# Reading an antibody interface on a Pseudomonas DUF1652 protein

An arginine on a helix supplies the only positive charge in the site studied here, on the DUF1652 domain-containing protein from Pseudomonas. Glutamates, leucines, methionines and a short strand make up much of the rest. The binder is an antibody Fv.

Target sequence: MFSKPDIQRVLETAFLPSKCECVVAPNETFSVKLLHPESGDIQLYVTGLSLSEVDSSRSIARLVLSLREQRDLMGQMNLSMRRMA

Starting design: VH: QVQLVQSGAEVKKPGASVKVSCKAFGYDLYVSYIHWVRQAPGQGLEWVGWIVHSSGDTKYAQKFQGRVTMTRDTSISTAYMELSRLRSDDTAVYYCARELQQGPYHWLVVWGQGTMVTVSS VL: DIQMTQSPSSVSASVGDRVTIACRASQDISNLLNWYQQRPGKAPQLLIYAASTLRLGVPSRFSGSGSGTDFTLTINSLQPEDFATYYCQQSYSSVWTFGGGTKLEIK

Predicted structure:
Amino acid sequence: MFSKPDIQRVLETAFLPSKCECVVAPNETFSVKLLHPESGDIQLYVTGLSLSEVDSSRSIARLVLSLREQRDLMGQMNLSMRRMA
Amino acid sequence: QVQLVQSGAEVKKPGASVKVSCKAFGYDLYVSYIHWVRQAPGQGLEWVGWIVHSSGDTKYAQKFQGRVTMTRDTSISTAYMELSRLRSDDTAVYYCARELQQGPYHWLVVWGQGTMVTVSS
Amino acid sequence: DIQMTQSPSSVSASVGDRVTIACRASQDISNLLNWYQQRPGKAPQLLIYAASTLRLGVPSRFSGSGSGTDFTLTINSLQPEDFATYYCQQSYSSVWTFGGGTKLEIK
């Protein structure tokens, strides 16, 4: 079973050069915020991710692929948010 | 590229059940909320509910509670909606749609082609 | 569930006209309201989120306003492609609801 630091390290590496902020919330959920490295604009901000659903190398890889696709779709639709918004 | 493809049209009798599938192509649904929205002929959009693909967690509109069941199969990136004890006013096109989230803001962006369900005696 | 009431249910208008569509929520939903456009035979498409923020690529003749319970979609100088049905939808609750829709028809 992967720990919270393990998930954070994988996400931070997988999304370079974007900065990844991973925050654990109550009830075993976490959020992922991906920031543009220069402007600080929010590229993706997803909440309500379940820690119990990322318990293997495969599920973590699926999480990363899904988050990349969502970030790309957000970019295609130009729905990115400013950092402090 | 990114598509949601739904199962084909269905004709059912009152009292039966129907199960509609929604398969993702070009991406993995894993962290996605998949919504079901229906539209009776000539009528407006009606939200049925959502399912979280990864966890299987669901939420349904009150009017469908007890009759609708949403499930998914993560191995084939497919979501399902089953509606039981059908009646004639359940005749509608049923859409699946993928939610995008950006912080507190949520909306539907990728829609399936719709599945016509006709309930007639 | 939060009820969303749209008015009018239909509008007949000409190219070049200004049209205003209202949407009222049964409780305070802050600015967590979306507007969708649906052309005949097509799935809905997002126009506006957060009550007033246009999705990029949406023409500036569209605008949204409001907060709390009362919201408005305005289309200035209608174009032929704007004749469609418009829906408001709240995402404030985990239980979503759509307004009843406003069909915009060419006069």

All structures and binding effects here are computed, not measured. Antibody residues carry HC (heavy chain) or LC (light chain), and unprefixed residues belong to the target. Numbering is sequential along each chain. Each round ranks a variant against the running best, initially the starting design.

## CDR-H1 and CDR-H3 across helix and strand

Round 1. What is the expected affinity change for D to T at HC position 28 with Y to F at HC position 30?

Prediction: None to speak of, so the starting design stays. HC T28 trades a salt bridge with R62 and a backbone hydrogen bond to S66 for hydrogen bonds to E69. HC F30, lacking a hydroxyl, loses the bond to the E53 backbone but rests against R62, L63 and S66. Gains and losses may cancel.

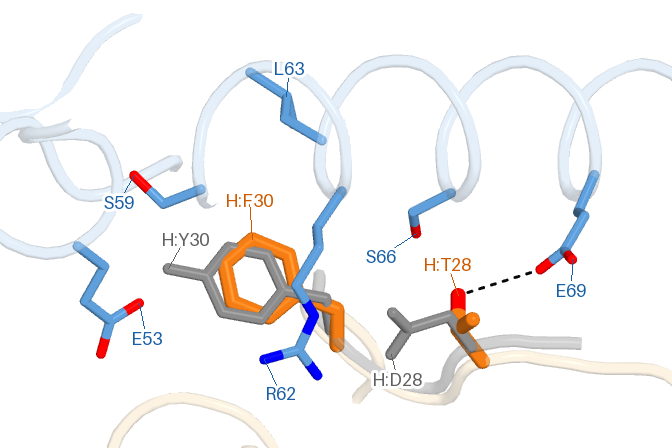
HC D28 to T and HC Y30 to F near E53, R62, S66 and E69, with old side chains gray, new ones orange and target residues blue. Each close-up shows one of several predicted models, with close polar atoms joined by dashes; only those that persist from model to model count as bonds in the text.

Round 2. What verdict would you give G to L at HC position 103 with V to L at HC position 109?

Prediction: Unfavourable; modelled binding falls steeply. HC G103 bonds backbone to backbone with Y45, and HC V109 touches M77. The variant cannot be placed reliably. A side chain replacing glycine may obstruct the close approach to the strand, though neither substitution is tested alone.

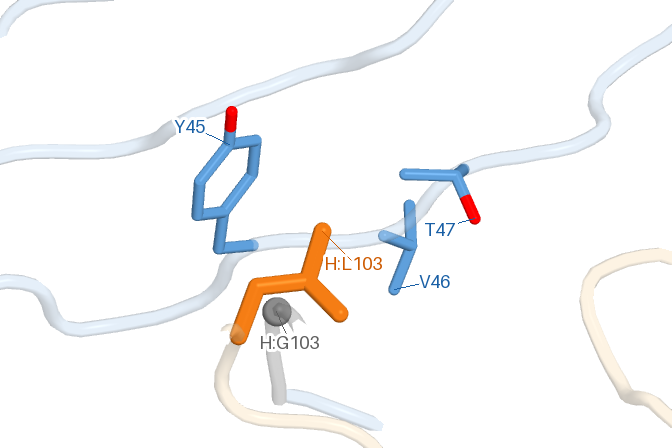
HC G103 to L beside Y45, V46 and T47.

Round 3. Should you expect R to S at HC position 98 with Y to I at HC position 105 to leave binding intact, or change it?

Prediction: Change it, much for the worse. HC R98 only grazes E69, Q70 and L73, while HC Y105 lies against M81. With no dependable structure for the variant, contacts cannot explain so large a loss.

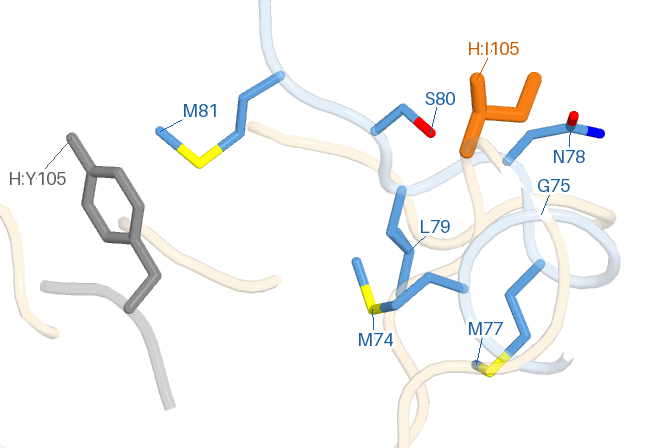
HC Y105 to I near M74, L79 and M81, with the variant laid onto the earlier design's pose.

Round 4. What is the binding outcome of Y to T at HC position 30 with W to M at HC position 107?

Prediction: A reduction. HC Y30 meets R62 and bonds to the E53 backbone, while HC W107 covers M74 and L79. Removing these broad rings plausibly costs packing, but where their replacements sit is uncertain.

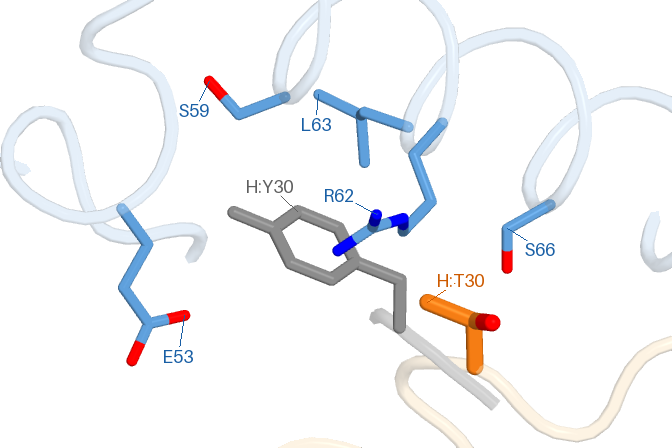
HC Y30 to T near E53, R62 and S66.

Round 5. How is affinity expected to change with V to I at HC position 31 and S to A at HC position 32?

Prediction: It increases, and both substitutions enter the running best. HC V31 touches L49 and S66; the larger isoleucine also reaches L67 and Q70. HC S32 only brushes Q70, and alanine makes no lasting contact. Elsewhere, the HC Q101 backbone bonds to Q70 and LC R55 meets M77. Better filling of a leucine-lined patch is a likely contributor, although the pair shares the credit.

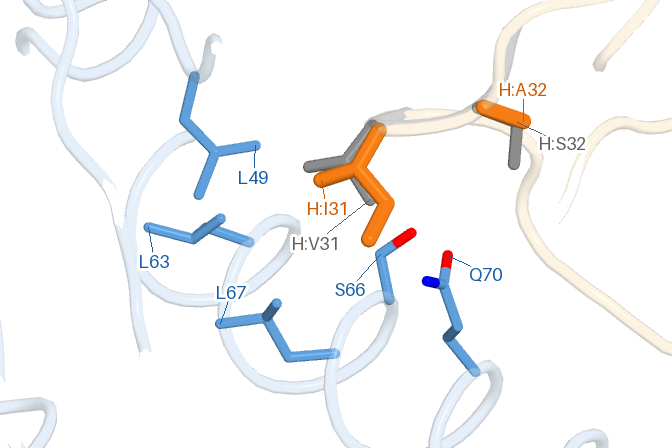
HC V31 to I and HC S32 to A near L49, S66, L67 and Q70.

Round 6. What is your verdict on R to Y at HC position 98?

Prediction: Favourable; computed binding goes up, and the tyrosine is carried forward. At the base of CDR-H3, arginine merely skims S66, Q70 and L73. Tyrosine settles against Q70 and L73 and hydrogen-bonds to Q70, which releases the HC Q101 backbone. A ring with a polar tip appears well suited to a leucine beside a glutamine.

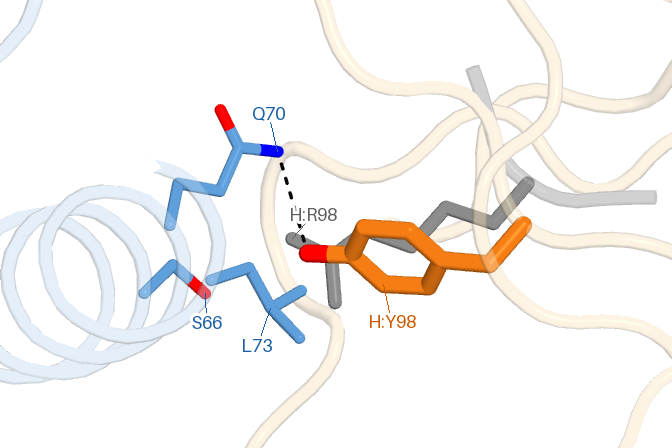
HC R98 to Y beside S66, Q70 and L73.

## The helix face and neighbouring E53

Round 7. Would Y to N at HC position 27 with Y to Q at HC position 30 preserve binding, or change it?

Prediction: Change it, for the worse. HC N27 still touches E69, and HC Q30 meets R62 and S66 but loses the E53 backbone bond. Between them, HC D28 gives up its R62 salt bridge and sits near the like-charged E69. The rings may help hold CDR-H1 in position.

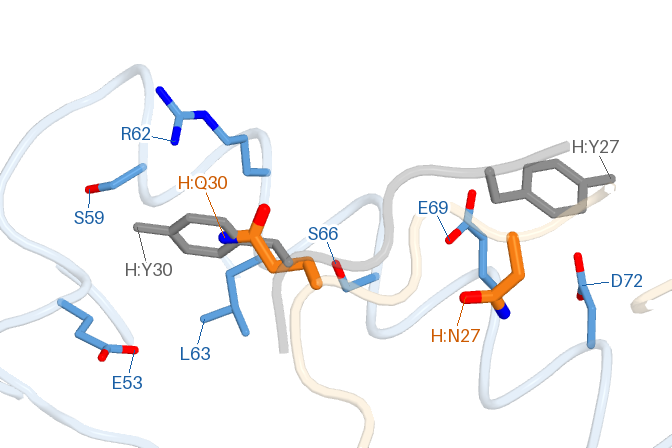
HC Y27 to N and HC Y30 to Q near E53, R62, S66 and E69.

Round 8. What happens to binding with Y to F at HC position 98 and V to L at HC position 109?

Prediction: It declines. HC F98 keeps L73 but loses both packing and hydrogen bonding with Q70. HC L109 adds L73 to its M77 contact, and HC Y27 picks up Q70, yet these gains do not compensate. The missing hydroxyl is a plausible cause, but the bulkier leucine, also present in round 2, could contribute.

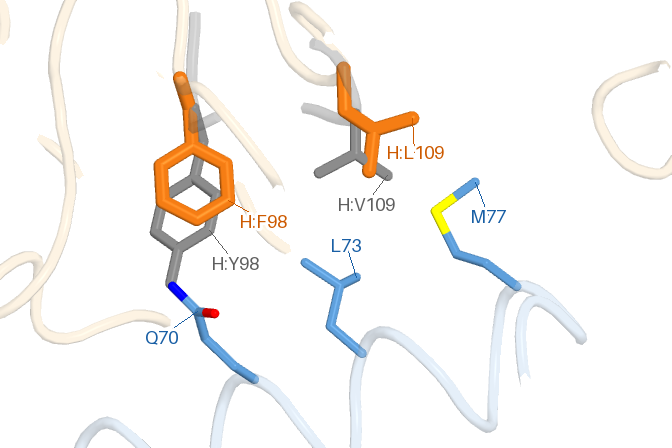
HC Y98 to F and HC V109 to L beside Q70, L73 and M77.

Round 9. What affinity change do you expect from I to Q at HC position 31 with S to K at HC position 54?

Prediction: A large decrease. HC Q31 leaves isoleucine's contacts with L49, S66, L67 and Q70 to bond with the S50 backbone. In CDR-H2, HC K54 leans on E53, which serine hardly reaches, but forms no salt bridge. HC D28 and HC Y30 also lose backbone bonds to S66, suggesting that the loop loosens without its hydrophobic anchor.

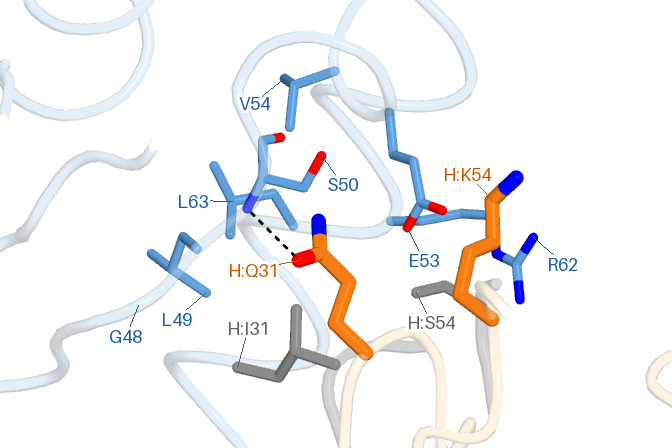
HC I31 to Q and HC S54 to K near L49, S50 and E53.

Round 10. How would you judge D to T at HC position 28 with V to K at HC position 52?

Prediction: Favourably; modelled binding rises, and both join the running best. HC T28 again exchanges the R62 salt bridge for a side-chain hydrogen bond to E69, and HC V2 gains L73. HC K52 forms a salt bridge with E53, where valine has no regular partner. Since the threonine belongs to a neutral pair in round 1, the new charge pairing is an attractive explanation, though it is never isolated.

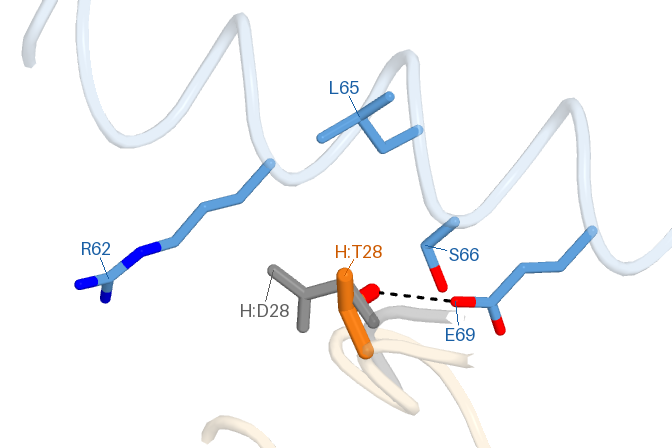
HC D28 to T near R62, L65, S66 and E69.

## The strand, the methionine patch and the helix rim

Round 11. Should Y to E at HC position 30 with Q to L at HC position 101 leave binding intact, or alter it?

Prediction: Alter it, greatly for the worse. HC E30 gains a salt bridge with R62 but loses the E53 backbone bond. HC L101 still touches V46 but cannot make glutamine's hydrogen bonds to T47. The added charge pair apparently cannot repay these losses.

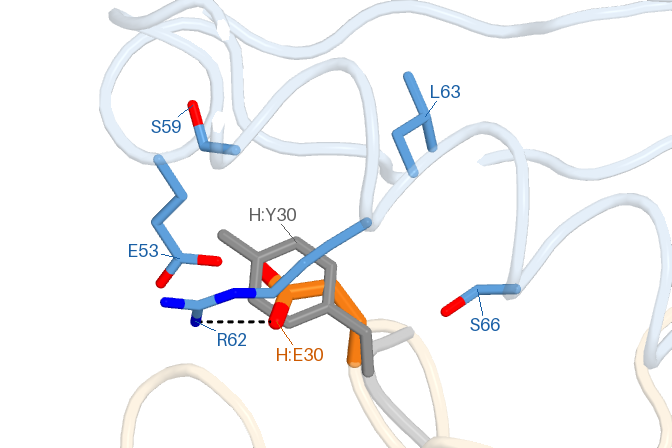
HC Y30 to E near E53, R62 and S66.

Round 12. What is the binding outcome of W to F at HC position 107 with L to S at LC position 56?

Prediction: No meaningful shift, and neither is kept. The smaller HC F107 no longer holds M74, and LC S56 lets go of N78. Both original contacts therefore seem dispensable in this design.

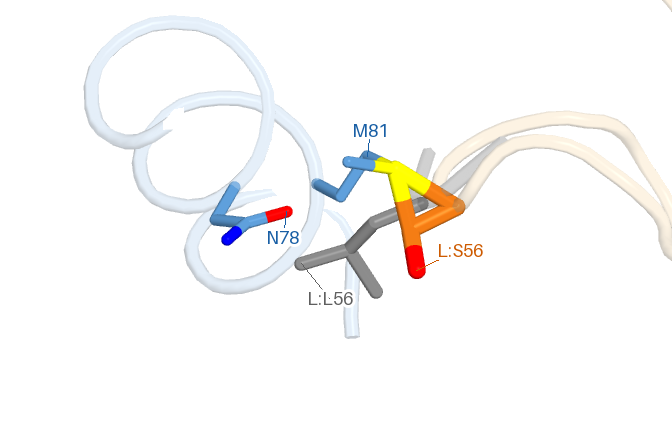
LC L56 to S near N78 and M81.

Round 13. What is the expected affinity change for Y to W at HC position 27?

Prediction: Essentially none, so tyrosine stays. The larger ring keeps E69 and extends to L73. Next door, HC T28 gains packing against S66 and E69 but loses its side-chain bond to E69, perhaps an even trade.

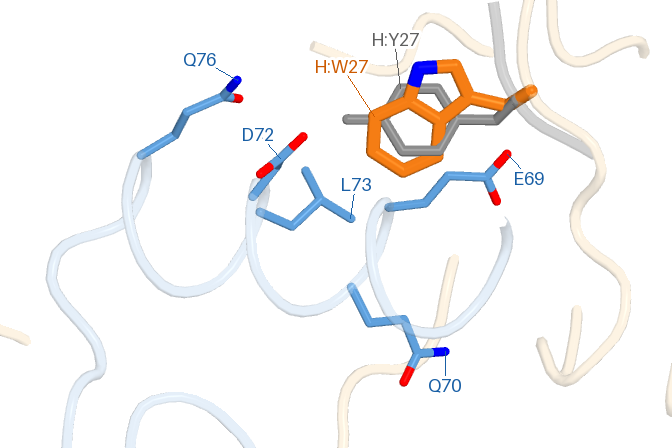
HC Y27 to W near E69, D72 and L73.

Round 14. What verdict fits Y to T at HC position 27 with A to R at HC position 32?

Prediction: Unfavourable; computed binding goes down. HC T27 replaces ring packing on E69 with a hydrogen bond, and HC R32 bonds to Q70, which alanine scarcely reaches. However, HC T28 loses its side-chain bond to E69, and the backbones of HC Y30 and HC I31 lose theirs to S66. The new bonds may come at the expense of the loop's fit.

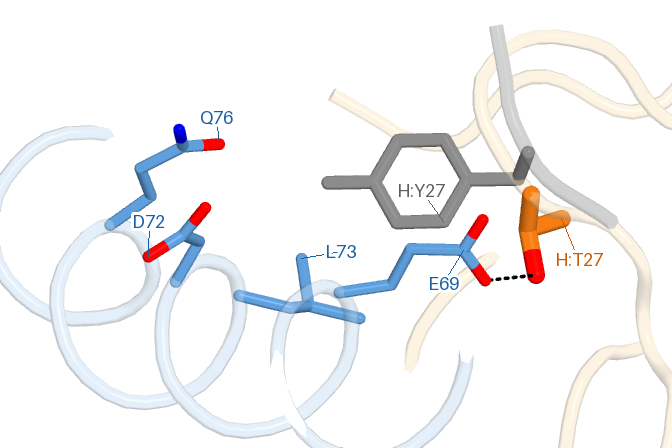
HC Y27 to T near E69, D72, L73 and Q76.

Round 15. Would you expect Q to L at HC position 101, on its own, to preserve binding or change it?

Prediction: Change it, for the worse. Leucine retains V46 but loses the hydrogen bonds to the side chain and backbone of T47, so glutamine's amide appears to matter. Some packing on Q70, M74 and M77 also disappears. The drop is smaller than in round 11, implying that HC E30 carries a cost of its own there.

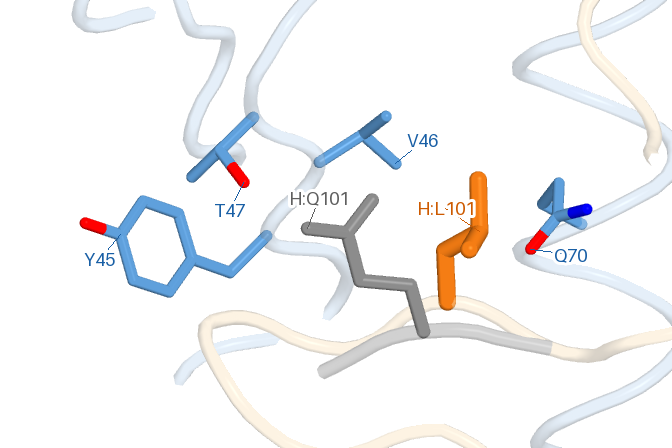
HC Q101 to L beside Y45, V46, T47 and Q70.

Round 16. How does binding fare with Q to A at HC position 101 and W to F at HC position 107?

Prediction: It weakens. HC A101 gives up V46 and T47 and only brushes L44 and Y45, while HC F107 keeps just a faint contact with M74. Because the phenylalanine is tolerated in round 12, the missing glutamine is the likelier cause.

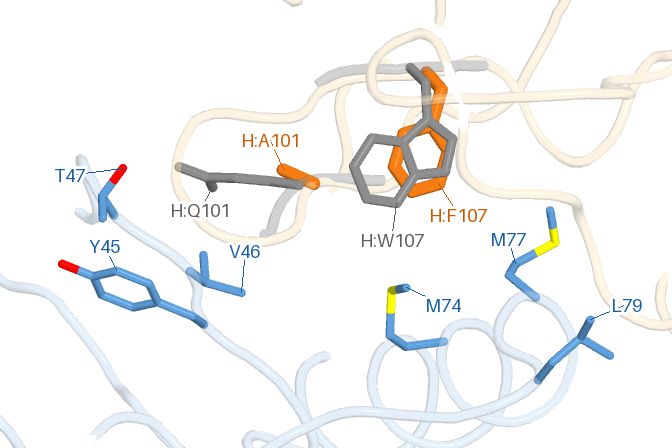
HC Q101 to A and HC W107 to F near Y45, V46, T47 and M74.

Round 17. What affinity change is expected for Y to R at HC position 30 with Y to F at LC position 49?

Prediction: A decrease. HC R30 stays against R62 but loses tyrosine's bonds to E53 and S66, and the salt bridge from HC K52 to E53 breaks. In the framework, LC F49 rests on L79, whereas tyrosine grazes M81. A positive charge beside R62 may be unwelcome, though the poor results with other nonaromatic replacements point more generally to the missing ring.

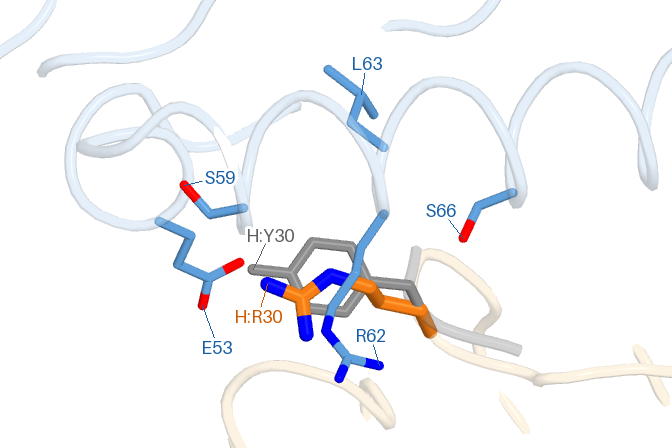
HC Y30 to R near E53, S59, R62 and S66.

## The whole interface

The best design overall comes from round 10 and carries HC T28, HC I31, HC A32, HC K52 and HC Y98. Its predicted binding is far better than that of the starting design, and its interface is modelled with confidence.

Final design: VH: QVQLVQSGAEVKKPGASVKVSCKAFGYTLYIAYIHWVRQAPGQGLEWVGWIKHSSGDTKYAQKFQGRVTMTRDTSISTAYMELSRLRSDDTAVYYCAYELQQGPYHWLVVWGQGTMVTVSS VL: DIQMTQSPSSVSASVGDRVTIACRASQDISNLLNWYQQRPGKAPQLLIYAASTLRLGVPSRFSGSGSGTDFTLTINSLQPEDFATYYCQQSYSSVWTFGGGTKLEIK

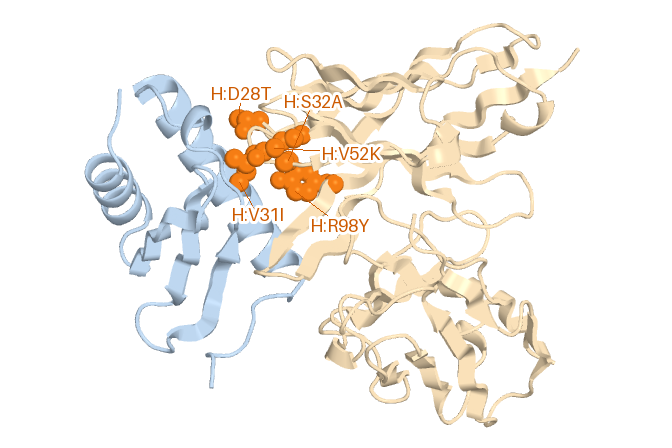
The final complex, with the target pale blue, the binder pale orange and side chains that differ from the start as orange spheres.

Along the helix, the predictions favour a hydrophobic side chain such as HC I31 against L49 and L67, paired with the small HC A32. The clearest single gain is HC Y98, which covers L73 and bonds to Q70. Aromatic rings are preferred at HC positions 27 and 30, against E69 and R62. HC T28 and HC K52 are favoured together, offering a hydrogen bond to E69 and a positive charge to E53.

At the strand, the predictions favour the amide of HC Q101 for T47 and, less certainly, glycine at HC position 103 for backbone pairing with Y45. HC L100 and HC Q102 also pack into the site but are never varied, while HC position 107 and LC position 56 tolerate phenylalanine and serine.

The predictions argue against leucine or alanine at HC position 101. Mostly on the evidence of paired substitutions, they also discourage removing the CDR-H1 rings, making HC position 31 polar, and adding a salt bridge or hydrogen bond at the cost of existing packing and backbone bonds.